# Supplementary Note: A nanobody interface on a DUF982 domain-containing protein from *Shinella*

## The isoleucine at the helix end

The landmark of this site is an exposed isoleucine where a helix of the target gives way to a loop. The target is a DUF982 domain-containing protein from *Shinella*, and the binder is a nanobody. Structures and outcomes alike were computed; nothing here was measured.

Target sequence: MKRGQWSEPVTFETQRHGQYRTIASAEEAAGVLIGQWPREDGKALRKACKACLDALEGLGDAETARRAFLRAADEAKVYTCDRDEMPTVRPGED

Starting nanobody sequence: QVQLVESGGGLVQAGGSLRLSCTASGRINSRFVMAWFRQAPGKERDRVSAILLAGGLKWYHDSVKGRFTISRDNAKNTVYLQMNSLKPEDTAVYYCAAIELAGLYEGEREYYWGQGTQVTVSS

Numbering runs sequentially along each chain. The isoleucine is I34 of the target. In the starting design it was covered by the binder's V33 (CDR1), L52 and W59 (CDR2), and L101 and L104 (CDR3). Beside it lay the target's A30, L33, C49 and L53, an oily surface. Charged residues bordered it: E57 near CDR1, and E40, D41 and R46 near the far end of CDR3. Each step below mutated the incumbent, the best design so far.

## The CDR2 turn and its neighbors

Step 1 was G55→N, in the CDR2 turn. The variant was predicted to be less able to bind the target, and the incumbent stayed. G55 had made no steady contact with the target, and the model could not place N55 reliably, so contacts explain little. The turn may simply have lacked room for a side chain larger than glycine's.

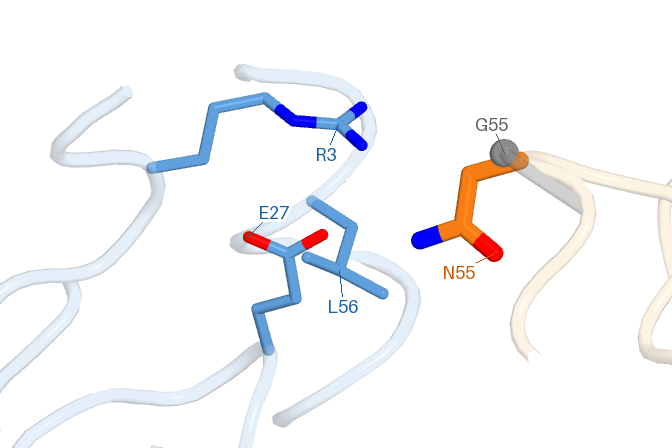
Close-up of G55→N laid onto the earlier design's pose, with the old side chain in gray, the new one in orange and target residues R3, E27 and L56 in blue. Only one of the repeated predictions is pictured each time, with dashes for its possible hydrogen bonds; only those that persist from model to model count as bonds in the text.

Step 2 joined L52→R in CDR2 with Y105→F in CDR3. Relative to the incumbent, L52→R/Y105→F was predicted to make the interaction with the target much weaker, and it was dropped. L52 had rested on the target's I34 and L53, while the side chain of Y105 had hydrogen-bonded to the backbone of L33, G35 and W37. Neither replacement settled into a trustworthy position. A charged arginine facing two oily residues is a plausible cost, though the mutations were not separated.

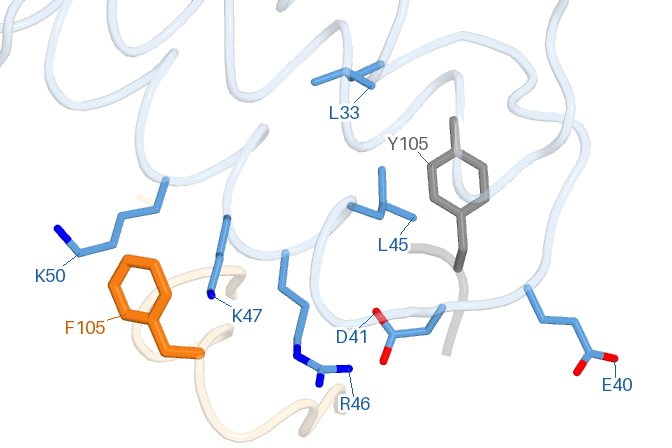
Close-up of Y105→F laid onto the earlier design's pose, with target residues including L33, D41, L45 and R46.

## The oily groove between the helices

Step 3 combined A54→L and L57→V in CDR2 with L101→F in CDR3. Modeling suggested that, upon A54→L/L57→V/L101→F, the binder gained affinity for the target, and all three were carried forward. L54 now covered the target's L53, L56 and E57, where A54 had made only slight contact with L53. F101 kept I34, C49 and L53 and added A30 and L33, whereas V57 touched its surroundings only lightly. The larger oily side chains at 54 and 101 probably helped, but this step alone could not apportion the gain.

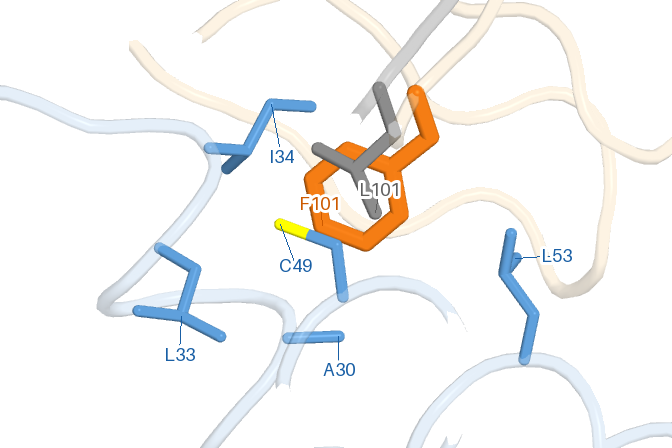
Close-up of L101→F, with target residues A30, L33, I34, C49 and L53.

Step 4 was F101→L alone. It was through this mutation that the binder was modified, and its predicted affinity for the target fell; F101 stayed. Leucine still met the target's C49 and L53 but gave up A30, L33 and I34. The likeliest reason is size: the phenylalanine ring covered more of the groove.

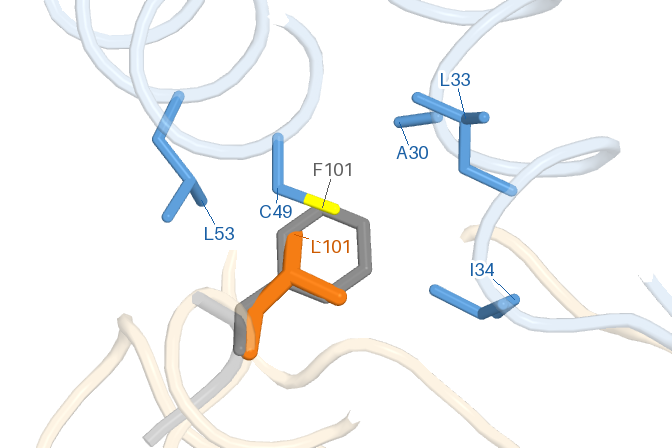
Close-up of F101→L, with target residues A30, L33, I34, C49 and L53.

Step 5 paired A50→Q in CDR2 with F101→Y. Predicted affinity after A50→Q/F101→Y stood far below that of the incumbent, which was kept. A50 had sat against the target's I34, and F101 had filled the groove around it. The model found no dependable placement for either new residue. Both mutations brought polar groups to an oily surface, a probable handicap, but their shares are unknown.

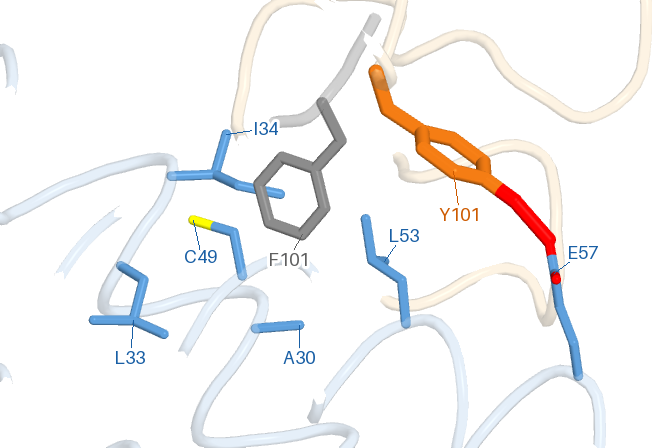
Close-up of F101→Y, with target residues including A30, L33, I34, C49 and L53.

## CDR3's charged stretch and the helix face

Step 6 changed two CDR3 residues, E106→D and Y111→R. The E106→D/Y111→R variant was predicted to be better able to bind the target, and both mutations were carried forward. D106 lay against the target's R46, as E106 had, and position 111 had no steady partner before or after. Elsewhere, V57 gained contact with E27 and A30, while R31 lost its salt bridge with D54. These mixed changes do not explain the gain.

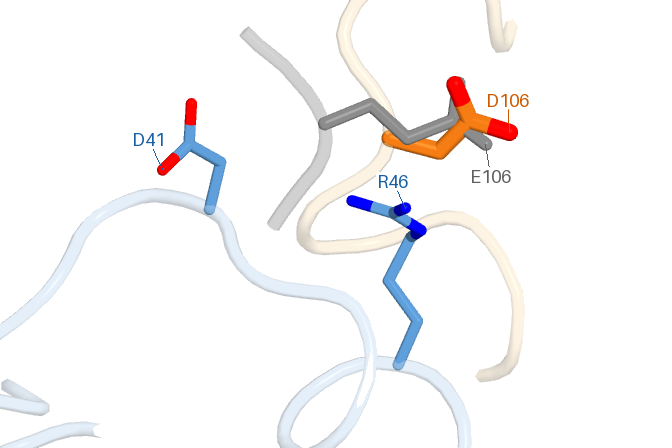
Close-up of E106→D, with target residues D41 and R46.

Step 7 joined L54→R and F101→T. Relative to the incumbent, L54→R/F101→T was predicted to make the interaction with the target much weaker, and it was rejected. L54 had covered the target's L56 and E57, and F101 the groove from A30 to L53. Neither new side chain could be placed with confidence. Two oily residues had been exchanged for polar ones, which probably suited this surface poorly; the test could not say which mattered more.

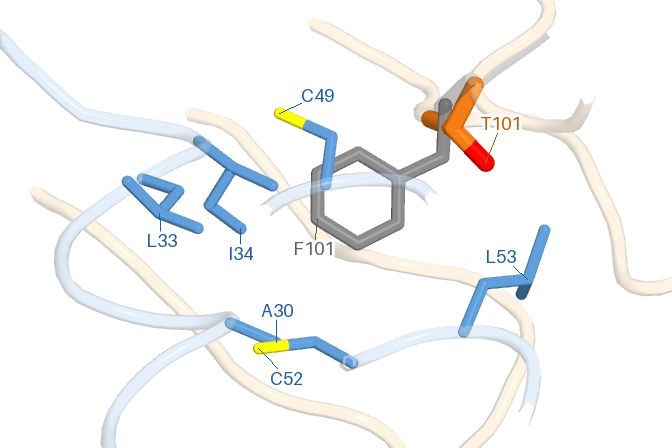
Close-up of F101→T laid onto the earlier design's pose, with target residues including A30, L33, I34, C49 and L53.

Step 8 joined L54→W and W59→D, both in CDR2. Modeling suggested that, upon L54→W/W59→D, the binder lost much of its affinity for the target, and the incumbent stayed. W54 kept L56 and E57 and added L53. D59 still met the target's I34 and G35 but lost Q36. A charged aspartate in place of a broad aromatic ring beside I34 is the more suspect change, though neither was tested alone.

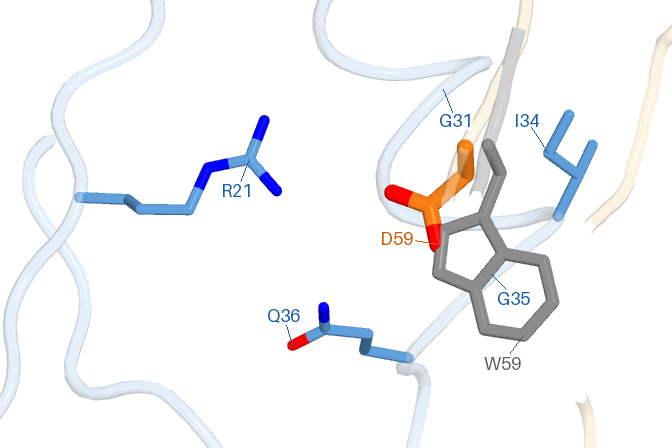
Close-up of W59→D, with target residues including I34, G35 and Q36.

Step 9 was F101→V. It was through F101→V that the binder was modified, and its predicted affinity for the target fell, so F101 stayed. Of the groove residues, valine held only C49. The whole pose shifted: R31 regained a salt bridge with the target's D54, while V57 lost A30. Valine was probably too small to fill the groove.

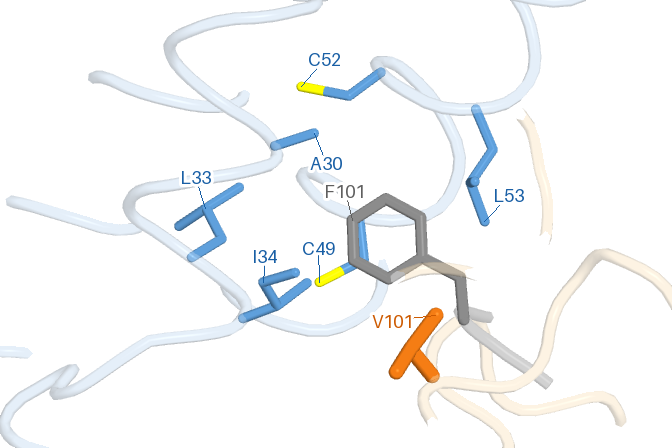
Close-up of F101→V, with target residues including A30, L33, I34, C49 and L53.

## The E40–R46 edge

Step 10 was Y105→D, in CDR3. Predicted affinity after Y105→D stood above that of the incumbent, and D105 was carried forward. Y105 had hydrogen-bonded through its side chain to the backbone of the target's L33 and lain against L33, W37, E40, L45 and C49. D105 gave all this up for a slight touch on R46, while L52 regained I34 and L53. Attraction between the aspartate and the positively charged R46 may have contributed, but the contacts do not fully explain the result.

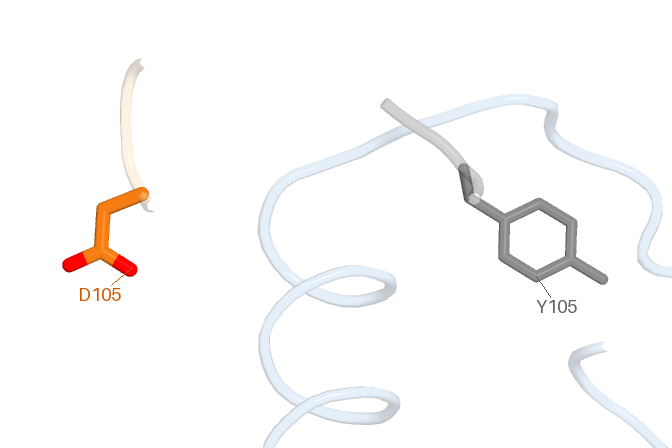
Close-up of Y105→D with the earlier binder laid onto the new pose; no target residue is close enough to be drawn.

Step 11 joined R109→F and E110→K, farther along CDR3. The R109→F/E110→K variant was predicted to be less able to bind the target, and it was set aside. The side chain of R109 had hydrogen-bonded to the backbone of the target's E40 and rested on R46. F109 reached D41, L45, R46 and C49 instead, while position 110 had no steady contact either way. Phenylalanine cannot replace arginine's hydrogen bond, a likely part of the loss.

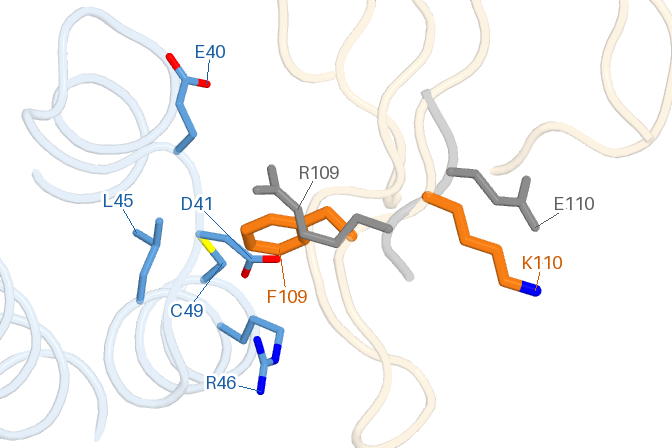
Close-up of R109→F/E110→K, with target residues E40, D41, L45, R46 and C49.

Step 12 spread S30→T, L54→F and G107→N over the three CDRs. Relative to the incumbent, S30→T/L54→F/G107→N was predicted to make the interaction with the target neither stronger nor weaker, and the incumbent was retained. F54 covered the same L53, L56 and E57 as L54, and position 30 touched nothing steadily. G107 lost its backbone hydrogen bond to the target's R46, but D106 gained one. Similar oily cover at 54 fits the even result, though opposing effects could also have canceled.

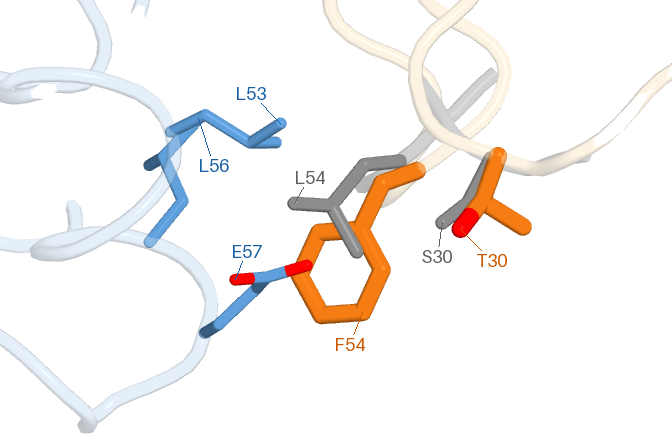
Close-up of L54→F/S30→T, with target residues L53, L56 and E57.

Step 13 joined N29→D in CDR1 with R109→F. Modeling suggested that, upon N29→D/R109→F, the binder lost affinity for the target, and neither mutation was kept. Position 29 had no steady contact before or after. F109 lay against E40, D41, L45 and R46 but again lacked the arginine's hydrogen bond. The binder's E108 also came near the target's D41, and like charges repel.

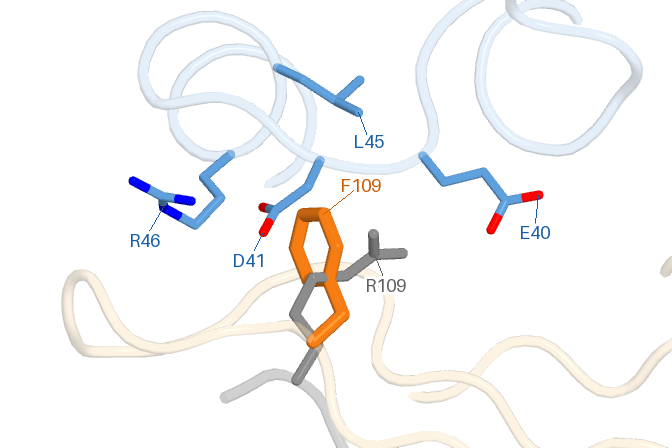
Close-up of R109→F, with target residues E40, D41, L45 and R46.

Step 14 changed A102→Y, G103→L and R111→K, all in CDR3. It was through these three mutations that the binder was modified, and its predicted affinity for the target fell; the incumbent stayed. Y102 exchanged C49 for L53 while keeping K50, and L103 gained R46. In the incumbent, R111 had formed a salt bridge with the target's E40, which K111 only grazed. Losing that charge pairing is a plausible cost, not an isolated one.

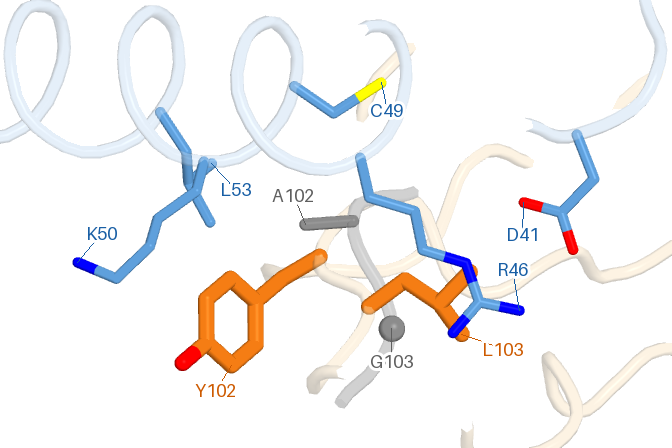
Close-up of A102→Y/G103→L, with target residues D41, R46, C49, K50 and L53.

Step 15 tested R109→F alone. Predicted affinity after R109→F stood below that of the incumbent, and R109 stayed. F109 met the target's D41 and R46 without the hydrogen bond to E40's backbone. L104 also lost its backbone hydrogen bond to R46. With no companion mutation, the loss can be assigned to this exchange, probably because an oily ring replaced a charged, hydrogen-bonding side chain.

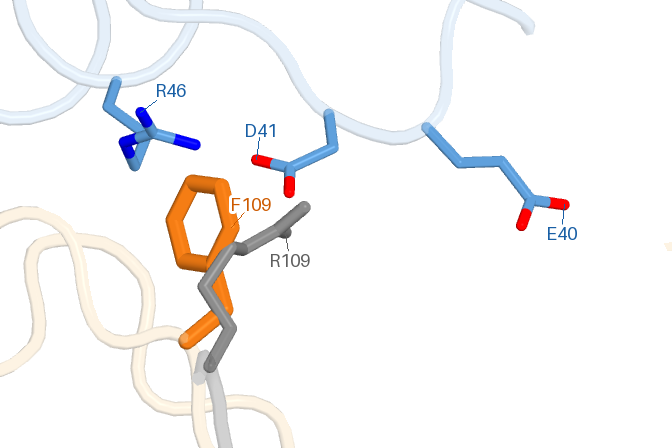
Close-up of R109→F, with target residues E40, D41 and R46.

## CDR2 and CDR3 around I34

Step 16 joined I51→V and W59→F in CDR2 with L104→M in CDR3. The I51→V/W59→F/L104→M variant was predicted to be less able to bind the target, and it was dropped. F59 still met I34, G35 and Q36, M104 kept the backbone hydrogen bond to R46, and V51 touched I34 as lightly as I51 had. Only A50's contact with I34 disappeared. The contacts barely account for the loss.

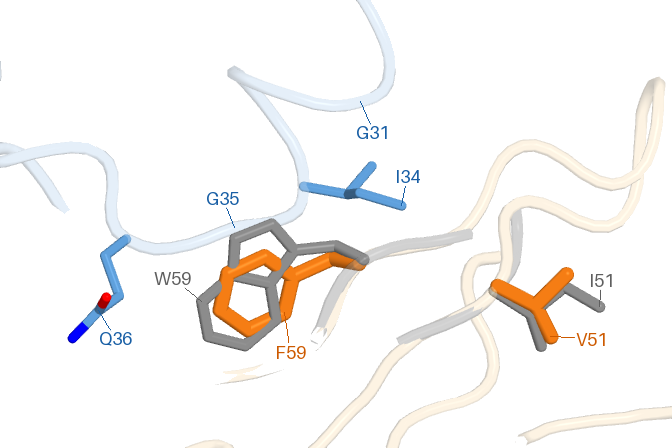
Close-up of W59→F/I51→V, with target residues G31, I34, G35 and Q36.

Step 17 joined F101→L and G107→S. Relative to the incumbent, F101→L/G107→S was predicted to make the interaction with the target weaker, and F101 and G107 stayed. L101 held I34, C49 and L53 but lost A30 and L33. S107 lost the backbone hydrogen bond to R46, although D106 gained one. Leucine's smaller reach probably contributed, as the single exchange had suggested; the serine's effect remains unknown.

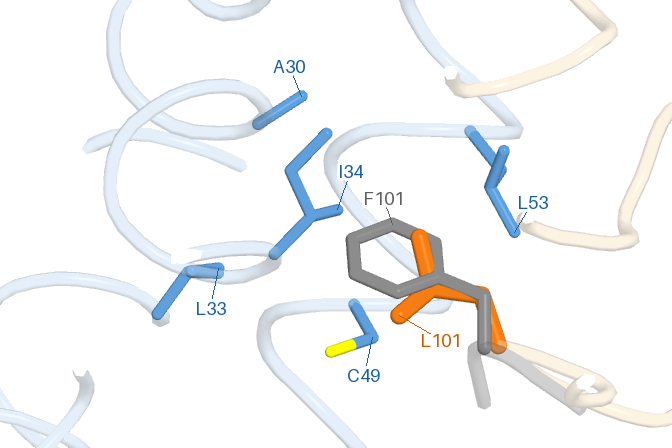
Close-up of F101→L, with target residues A30, L33, I34, C49 and L53.

Step 18 joined V57→T in CDR2 with G103→R and L104→W in CDR3. Modeling suggested that, upon V57→T/G103→R/L104→W, the binder lost affinity for the target, and the incumbent stood. T57 only brushed A30, which V57 had covered. R103 and W104 both lay loosely near the target's K50, and L104's backbone hydrogen bond to R46 was gone. Placing arginine near the like-charged lysine may have hurt, but the three effects cannot be separated.

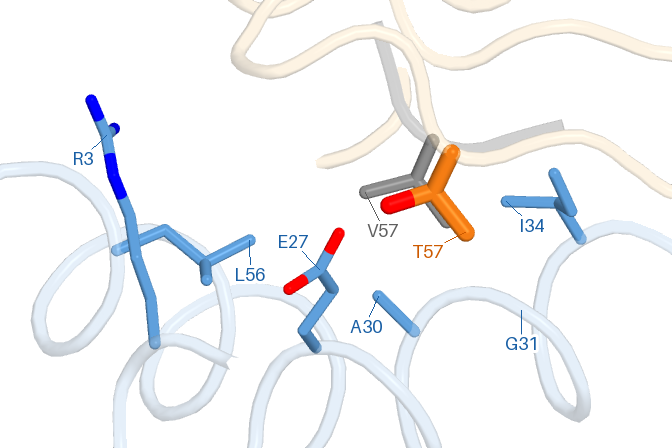
Close-up of V57→T, with target residues including E27, A30, G31 and I34.

## The resulting design

The best design overall was the one reached at step 10. It carried A54→L, L57→V, L101→F, Y105→D, E106→D and Y111→R, and was predicted to bind far better than the starting nanobody.

Final nanobody sequence: QVQLVESGGGLVQAGGSLRLSCTASGRINSRFVMAWFRQAPGKERDRVSAILLLGGVKWYHDSVKGRFTISRDNAKNTVYLQMNSLKPEDTAVYYCAAIEFAGLDDGERERYWGQGTQVTVSS

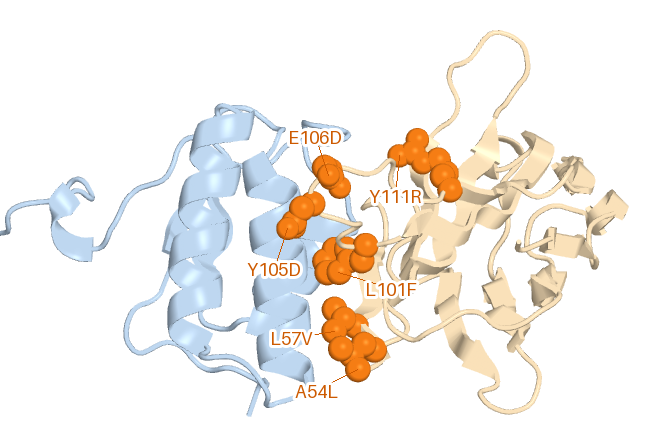
The whole final complex, with the target in pale blue, the binder in pale orange and the side chains that differ from the start as orange spheres.

## What this target asks of a binder

The predictions favor an oily center with a charged, hydrogen-bonding edge. Position 101 carries the clearest lesson: phenylalanine fits the groove formed by A30, L33, I34, C49 and L53. Leucine and valine each fell short alone, and tyrosine and threonine failed in pairs. Around it, L52, A50 and W59 all meet I34. Polar or charged replacements there came only in losing combinations, so avoiding them is sensible but not proven.

Position 54 favors a bulky oily side chain over L53, L56 and E57; leucine and phenylalanine looked interchangeable within a combined change. Valine at 57 belongs to the best design, though its own share is unknown. Glycine is favored at 55, where asparagine alone was worse and where the final model shows a backbone hydrogen bond to R3.

Along the edge, arginine at 109 is well supported, with its hydrogen bond to E40's backbone and its contact with R46. Phenylalanine lost there both alone and in company. Aspartate at 105 was favored over tyrosine in a direct comparison, despite touching little. Aspartate at 106 beside R46 and arginine at 111 paired with E40 are reasonable choices, with less certainty because they arrived together. What to avoid, on these predictions, is shrinking the ring at 101, crowding the turn at 55 or giving up the arginine at 109.